The binder, a nanobody, covered a largely hydrophobic surface formed by strands, a helix and adjoining loops of a methyltransferase type 12 domain-containing protein from Candidatus Thioglobus. All structures and effects on binding were computed, not measured.

Target, possibly one domain of the protein: MIDIGCGVSILADNLLAKGFNNISLLELSTIALETLKHRLKKSADKLTLYNENILDFESDSTFKLWHDRAVFHFLTDPKDQQTYLQKLDQYLQKDGLFLLATFSPDGPKECSKLNIVQYDQTKICNLLGDKFSLIKTLNEKHPHPNGSIQSFNYFLFQKTK

Starting binder and first baseline: QVQLQESGGGLEQAGDSLRLSCAASGLTFIYYDSGWFRQAPGKEREFVAYISDVLDNIYYTNSVKGRFTISRDNAKNTVYLQMNSLKPEDTAVYYCARDVLRPLFGPGDDWEYWGQGTQVTVSS

Modelled complex:
């Protein structure tokens, strides 16, 4: 699997603790990756790390799962959205799963003072086109430490072509 | 519609082995995760094991690790639980379950599809 824009997330920690293998992380921030490596110590040797921008991502590998939690929605320029989708199509295996989490239309319009694009099912399905089949959706509300509520939509797609 | 059917339950002696099967029909794609749960009389349903093709991962609850083995036959759309070195505390109704994304949500019992259950009884 690949996790897009892992940041300082503990997802890799949790997956390693469950005995998962074949975990790749893509992160633009060198500082975020060094923090993660310091936290995981020797367990970080089990990870494949890409210190790259998703829009310029290159790999000799393909993936069965492409996980993106709150990274795609920072791409506000349609050209950047299309570049991301080209990388997704190139590196996600046929029959592979694309798990995407974004702010929902009733959620925030910004994250960390940066603009984001909100997605509902209609908007994301129109953007992905007929190469992807929607399998499952989930809406989740998270209390933010600042007192606001973050409403997320999770979309699970299967690549069918 | 998705349907799950467990089979292979029965009465066994402590130390014996038993294999449970779960046949699935009506699945529309190949990436369903498969799980086993059990419920002893008067207790809450508890997680036993899962297998995920998405992350190439198998996970067991601690009380069965080393004794139970989960496996699958994709051609038959069937998942198995091989139960070795049975103990009286393994006595329960065993349920199979199917869902997607379970490695990311953990071992909770909020799976999407469930079988009807099969009784396993282990006498001392």
């Amino acid at each position: 699997m690949i996790d897009i824009g892992c940041g300082v997330s503990i997802l890799a920690d949790n997956l390693l603790a469950k005995g998962f293998n074949n975990i790749s992380l893509l992160e633009l921030s060198t500082i975020a990756l060094e923090t993660l490596k310091h936290r995981l110590k020797k367990s970080a040797d089990k990870l494949t790390l890409y210190n790259e921008n998703i829009l310029d991502f290159e790999s000799d590998s393909t993936f069965k799962l492409w996980h993106d939690r709150a990274v795609f929605h920072f791409l506000t320029d349609p050209k950047d959205q299309q570049t991301y989708l080209q990388k997704l199509d190139q590196y996600l295996q046929k029959d592979g799963l694309f798990l995407l989490a974004t702010f929902s239309p009733d959620g925030p319009k910004e994250c960390s003072k940066l603009n984001i694009v909100q997605y509902d099912q209609t908007k994301i399905c129109n953007l992905l086109g007929d190469k992807f089949s929607l399998i499952k959706t989930l809406n989740e509300k998270h209390p933010h430490p600042n007192g606001s509520i973050q409403s997320f939509n999770y979309f699970l797609f299967q690549k069918t072509k | 519609q998705v349907q799950l059917q467990e089979s292979g339950g029965g009465l066994e002696q402590a130390g014996d082995s038993l294999r449970l099967s779960c046949a699935a029909s009506g699945l529309t794609f190949i990436y369903y995760d498969s799980g086993w749960f059990r419920q002893a009389p008067g207790k809450e349903r508890e997680f036993v094991a899962y297998i995920s093709d998405v992350l190439d991962n198998i996970y067991y609850t601690n009380s069965v690790k080393g004794r139970f083995t989960i496996s699958r036959d994709n051609a038959k759309n069937t998942v198995y639980l091989q139960m070795n070195s049975l103990k009286p505390e393994d006595t329960a109704v065993y349920y199979c379950a199917r869902d997607v994304l379970r490695p990311l949500f953990g071992p909770g019992d909020d799976w999407e599809y469930w079988g009807q259950g099969t009784q396993v009884t282990v006498s001392s």

Residues were numbered sequentially along each chain, without an antibody numbering scheme.

## Design 1

The binder received F29→V in CDR1 and I58→T in CDR2. F29 had rested against target I135 and Q158, while I58 had no lasting contact. Recognition of the target was predicted to continue essentially unaltered, and the baseline stayed. V29 touched only I135 and T58 made no steady contact, suggesting that the aromatic ring was dispensable.

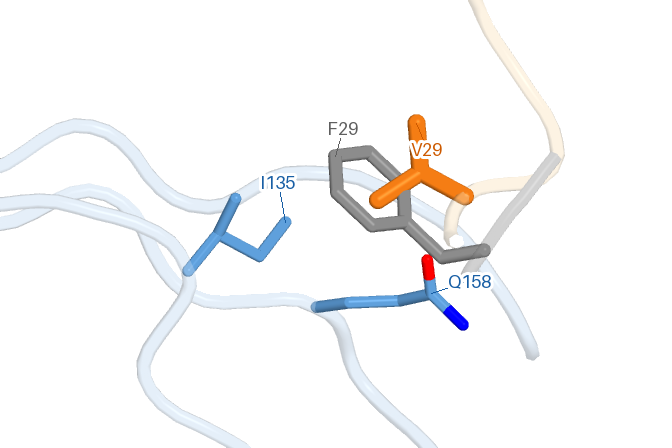
F29→V beside target I135 and Q158, with the old side chain gray, the new one orange and target residues blue. Throughout, dashed lines are the polar contacts of just the one model drawn; only those that persist from model to model count as bonds in the text.

## Design 2

P107→L replaced a CDR3 proline that had no persistent contact with the target. Predicted binding improved, and this design became the baseline. L107 lay against target K18, a helix residue. Lysine has a long hydrocarbon stem, which the leucine probably reached where the compact proline could not.

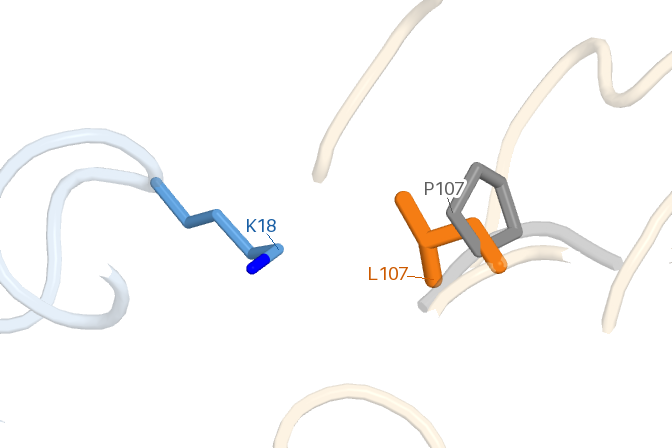
P107→L with target K18.

## Design 3

F29→Y was combined with L104→V and L107→G in CDR3. The original residues had touched target L97, I135 and Q158 (F29), L15 (L104) and K18 (L107). The prediction was a worse binder, and the mutations were dropped.

Y29 touched target I135 and hydrogen-bonded to its backbone, but V104 only grazed the nearby leucines and H67, and G107 scarcely reached K18. Binder L101 also lost target L97. Weaker CDR3 packing plausibly outweighed the new bond, although no mutation was isolated.

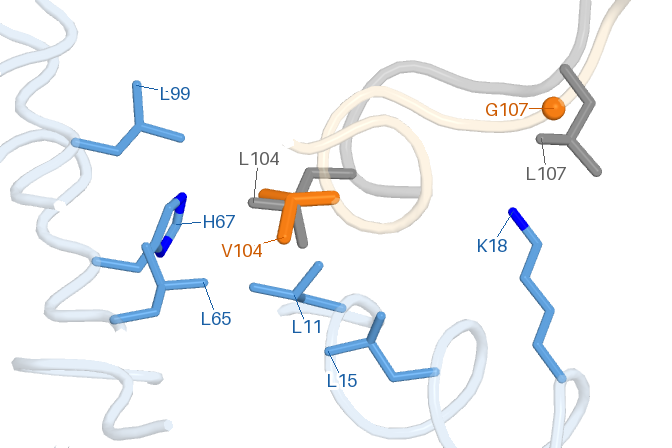
L104→V and L107→G with target L11, L15, K18, L65, H67 and L99.

## Design 4

I30→T altered a CDR1 residue that only brushed target Q158. With this mutation, the complex was expected to be about as stable as before, and the baseline was retained. T30 was just as peripheral, so the loss of hydrophobicity probably mattered little.

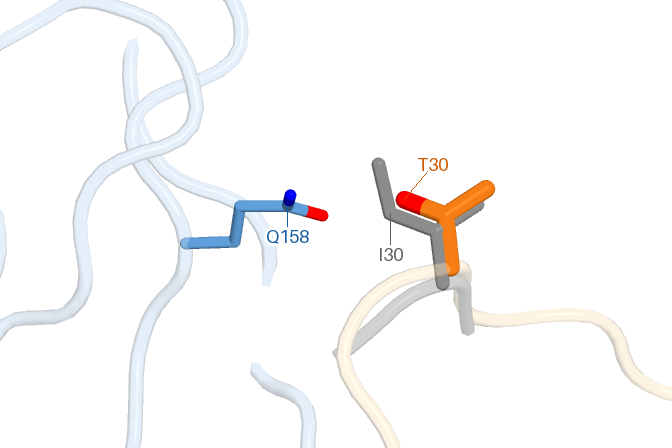
I30→T near target Q158.

## Design 5

Y31→L in CDR1 accompanied L55→E and Y59→F in CDR2. Y31 had contacted target D95 and L97, L55 target F20, and Y59 target K18. Predicted recognition deteriorated sharply, and the baseline stood. No reliable pose emerged. A charge beside the F20 ring or the loss of the Y31 ring could have been responsible, but the effects were inseparable.

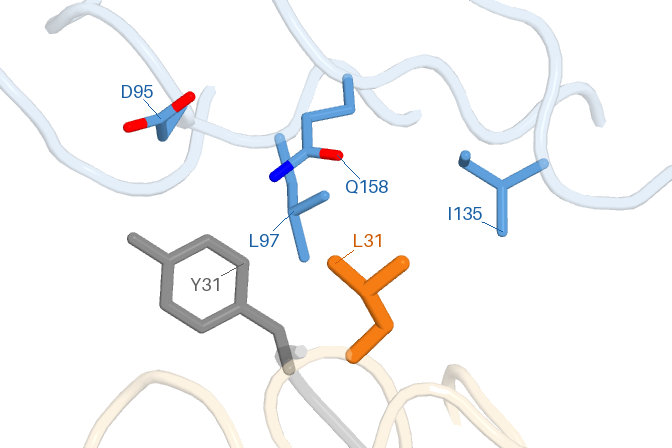
Y31→L with target D95, L97, I135 and Q158.

## Design 6

The mutations were N57→K in CDR2, with V100→I and L101→A in CDR3. N57 had touched target F20 and hydrogen-bonded to the K18 backbone. V100 had met target L156, and L101 had rested on target L65, L97 and L99.

Modelled binding suffered severely, and all three were discarded. The binder could not be placed with confidence. Alanine may have left a gap over the strand leucines, and K57 may have been repelled by target K18.

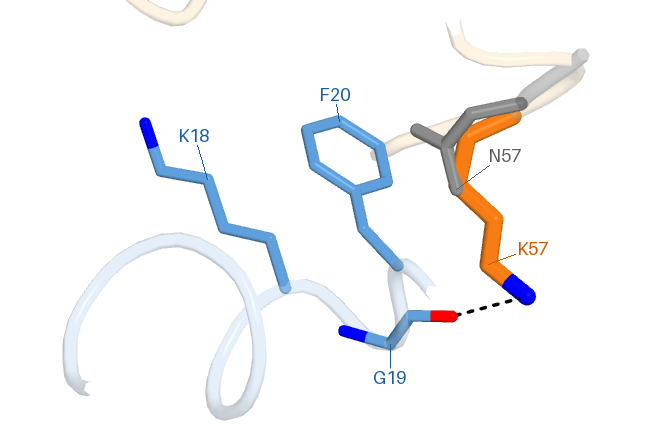
N57→K with target K18, G19 and F20.

## Design 7

N57→E and L101→V changed the binder residues that had engaged target K18 and F20, and target L65, L97 and L99, respectively. A far worse binder was predicted, leaving the baseline in place. The pose was again uncertain. Since both charges at position 57 gave this result, repulsion alone seemed insufficient. Shortening L101 was common to both designs, though a long charged residue at 57 might also have fitted poorly.

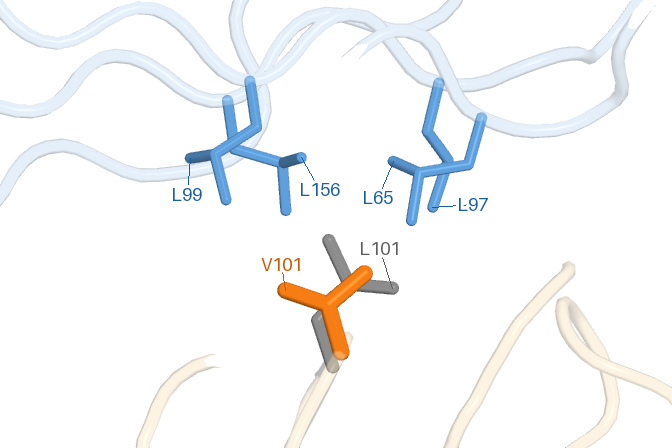
L101→V with target L65, L97, L99 and L156.

## Design 8

F29→P was paired with I30→T. F29 had covered target L97, I135 and Q158, whereas I30 barely reached Q158. The computed complex was more stable, and both mutations entered the baseline.

Neither new residue held a steady contact, while binder Y31 gained target I135 and lost D95. Because I30→T alone had been neutral, the proline was implicated, alone or with T30. The contacts did not explain the gain; proline may have favored a suitable loop shape.

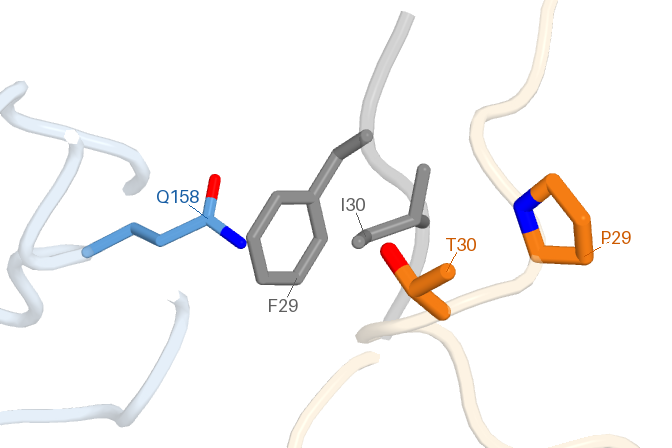
F29→P and I30→T near target Q158, with the old binder laid onto the new pose.

## Design 9

D99→K reversed the charge of a CDR3 residue that had formed a salt bridge with target K136. Recognition was predicted to deteriorate greatly, and D99 was kept. No credible pose remained. This single mutation probably replaced an attraction with repulsion between two lysines.

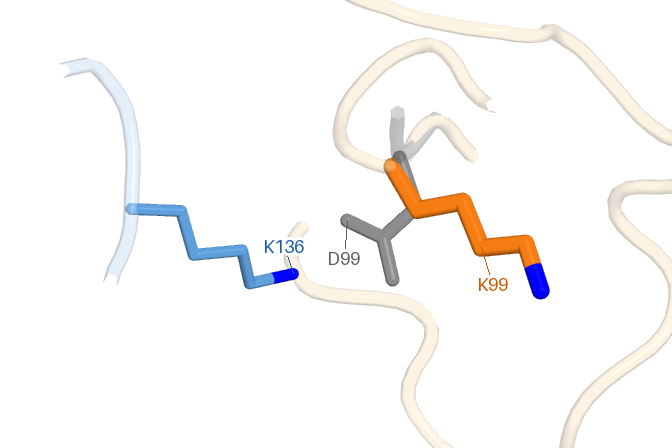
D99→K near target K136, with the variant laid onto the earlier design's pose.

## Design 10

Y31→H, V54→D and P103→E affected all three CDRs. Y31 had lain against target L97, I135 and Q158, V54 against L97, and P103 against F20. Predicted binding fell steeply, and the baseline was unchanged. The model found no dependable arrangement. Carboxylates are costly to strip of water, so placing two against hydrophobic residues was a likely cause, though H31 could have contributed.

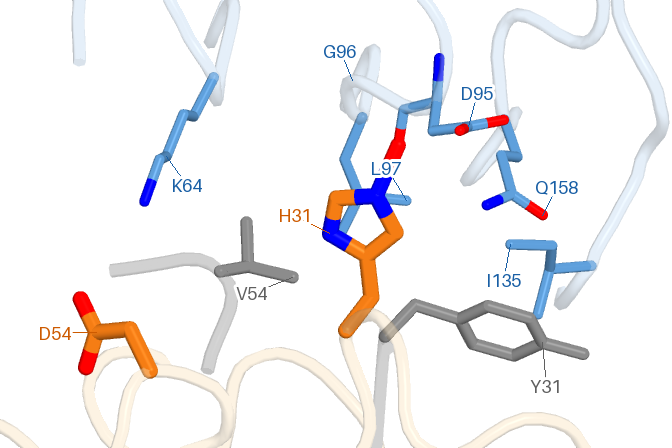
Y31→H and V54→D with target K64, D95, L97, I135 and Q158.

## Design 11

The binder acquired Y31→F, Y59→K and F105→L. Y31 had contacted target L97, I135 and Q158, Y59 target K18, and F105, in CDR3, target L99. The result was a much worse predicted binder, which was not carried forward. Its position on the target was unresolved. K59 may have repelled target K18, but the loss of the Y31 hydroxyl or the F105 ring could not be excluded.

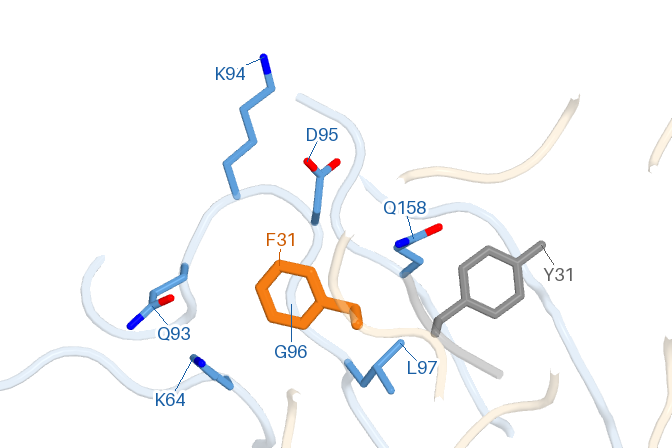
Y31→F with target K64, Q93, D95, L97 and Q158.

## Design 12

V54→W, Y59→D and P103→D replaced binder residues that had touched target L97, K18 and F20, respectively. The complex was expected to be far less stable, so the baseline remained. No pose was trustworthy. Tryptophan may have crowded a site filled by valine, and an acid again faced target F20. Any attraction between D59 and target K18 apparently did not compensate.

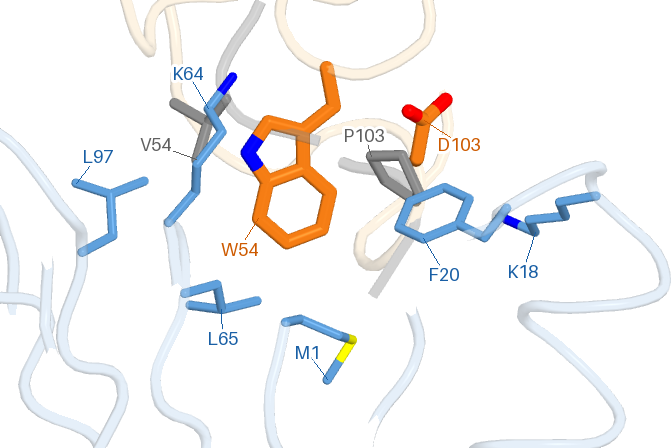
V54→W and P103→D with target M1, K18, F20, L65 and L97.

## Design 13

P29→V was combined with Y59→F and P103→F. P29 had no regular target contact, while Y59 had touched target K18 and P103 target F20. Predicted recognition improved, and all three joined the baseline.

The pose shifted. V29 met target L97, I135 and Q158, F59 met G19 and F20, and F103 spanned M1, L15, F20 and L65. Binder T30 gained target D95 and bonded through its backbone to Q158, while Y31 left L97, I135 and Q158 for K64. Fuller hydrophobic coverage by F103 was a plausible contributor, but credit could not be apportioned.

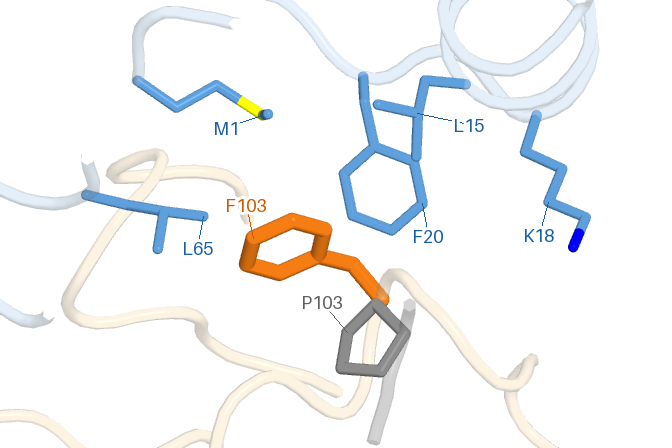
P103→F with target M1, L15, K18, F20 and L65.

## Design 14

N57→S shortened a binder residue that now touched target F20 and hydrogen-bonded to both the backbone and side chain of N21. Computed binding was essentially unaffected, and the baseline was kept. S57 retained the F20 contact but neither bond, which suggested that these bonds added little net stability.

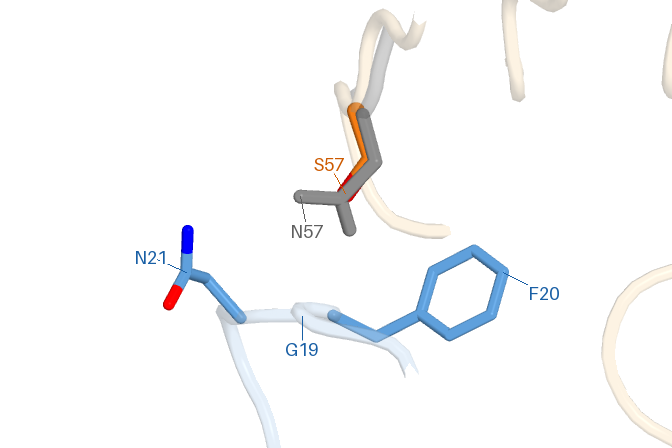
N57→S with target G19, F20 and N21.

## Design 15

Y50→F removed the hydroxyl from a CDR2 residue lying against target F20. No appreciable change in binding was predicted, and Y50 stayed. F50 made the same contact, so the ring probably supplied what this site needed.

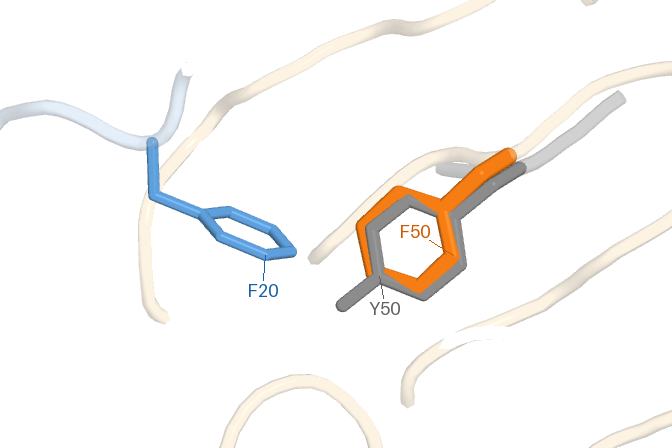
Y50→F beside target F20.

## Design 16

N57→S, I58→T and F105→R were made together. N57 had touched target F20 and bonded to N21, whereas I58 and F105 had no stable contacts. The modelled complex was more stable, and this design became the baseline.

S57 kept target F20 and the bond to the N21 backbone, T58 skimmed K18 and F20, and R105 made no lasting contact. Binder V29 lost target L97, and F59 lost G19. These contacts did not account for the improvement. N57→S had been neutral alone, and neither other mutation was tested singly.

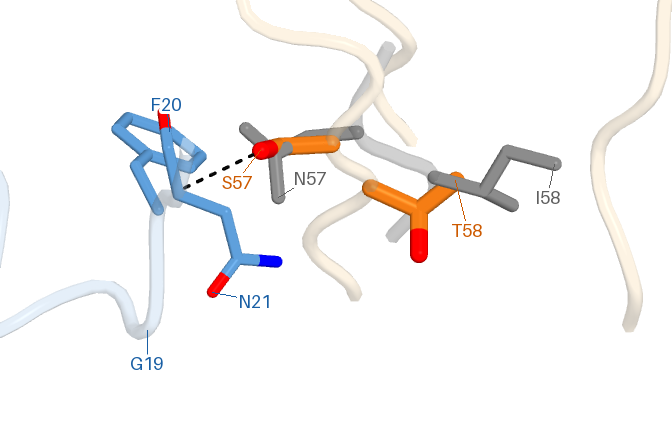
N57→S and I58→T with target G19, F20 and N21.

## Design 17

Y31→D was joined by D53→A in CDR2 and L104→T. Y31 had rested on target K64, D95 and G96 and hydrogen-bonded to Q93. The D53 backbone had bonded to target K64, and L104 had touched target L11.

Predicted recognition deteriorated markedly, and the baseline stood. No convincing pose was obtained. D31 may have been repelled by target D95, and T104 offered less hydrophobic surface, but the causes were not separated.

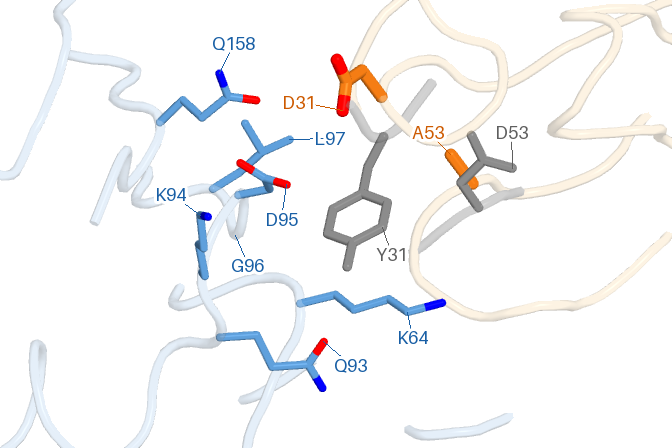
Y31→D and D53→A with target K64, Q93, D95, G96 and L97, the variant laid onto the earlier design's pose.

## The final design and the target's preferences

Design 16 was the best overall, with a confidently modelled interface and far better predicted binding than the start. It carried F29→V, I30→T, N57→S, I58→T, Y59→F, P103→F, F105→R and P107→L.

Final binder: QVQLQESGGGLEQAGDSLRLSCAASGLTVTYYDSGWFRQAPGKEREFVAYISDVLDSTFYTNSVKGRFTISRDNAKNTVYLQMNSLKPEDTAVYYCARDVLRFLRGLGDDWEYWGQGTQVTVSS

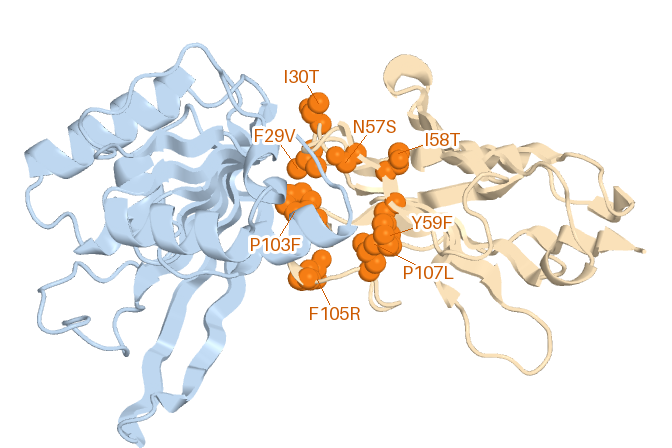
The final complex, with the target pale blue, the binder pale orange and side chains differing from the start as orange spheres.

The predictions favored hydrophobic coverage at the center of this surface. Binder Y50, L55, F59 and F103 gathered around target F20, with either aromatic residue serving at 50. V54, V100 and L101 covered the target's strand leucines, while L104 and L107 reached helix residues L11 and K18.

At the edges, the predictions favored an acid near target K136. D99 supplied it in earlier baselines, and E112 formed the salt bridge in the final model. Small residues sufficed at binder positions 29, 30 and 57. Tyrosine appeared safest at 31, although it was never replaced singly.

The clearest change to avoid was a positive charge at binder position 99. On evidence from combined mutations only, the predictions also disfavored acids at 54, 55 and 103, charges at 57 and 59, bulk at 54, and shortening of L101, L104 or L107.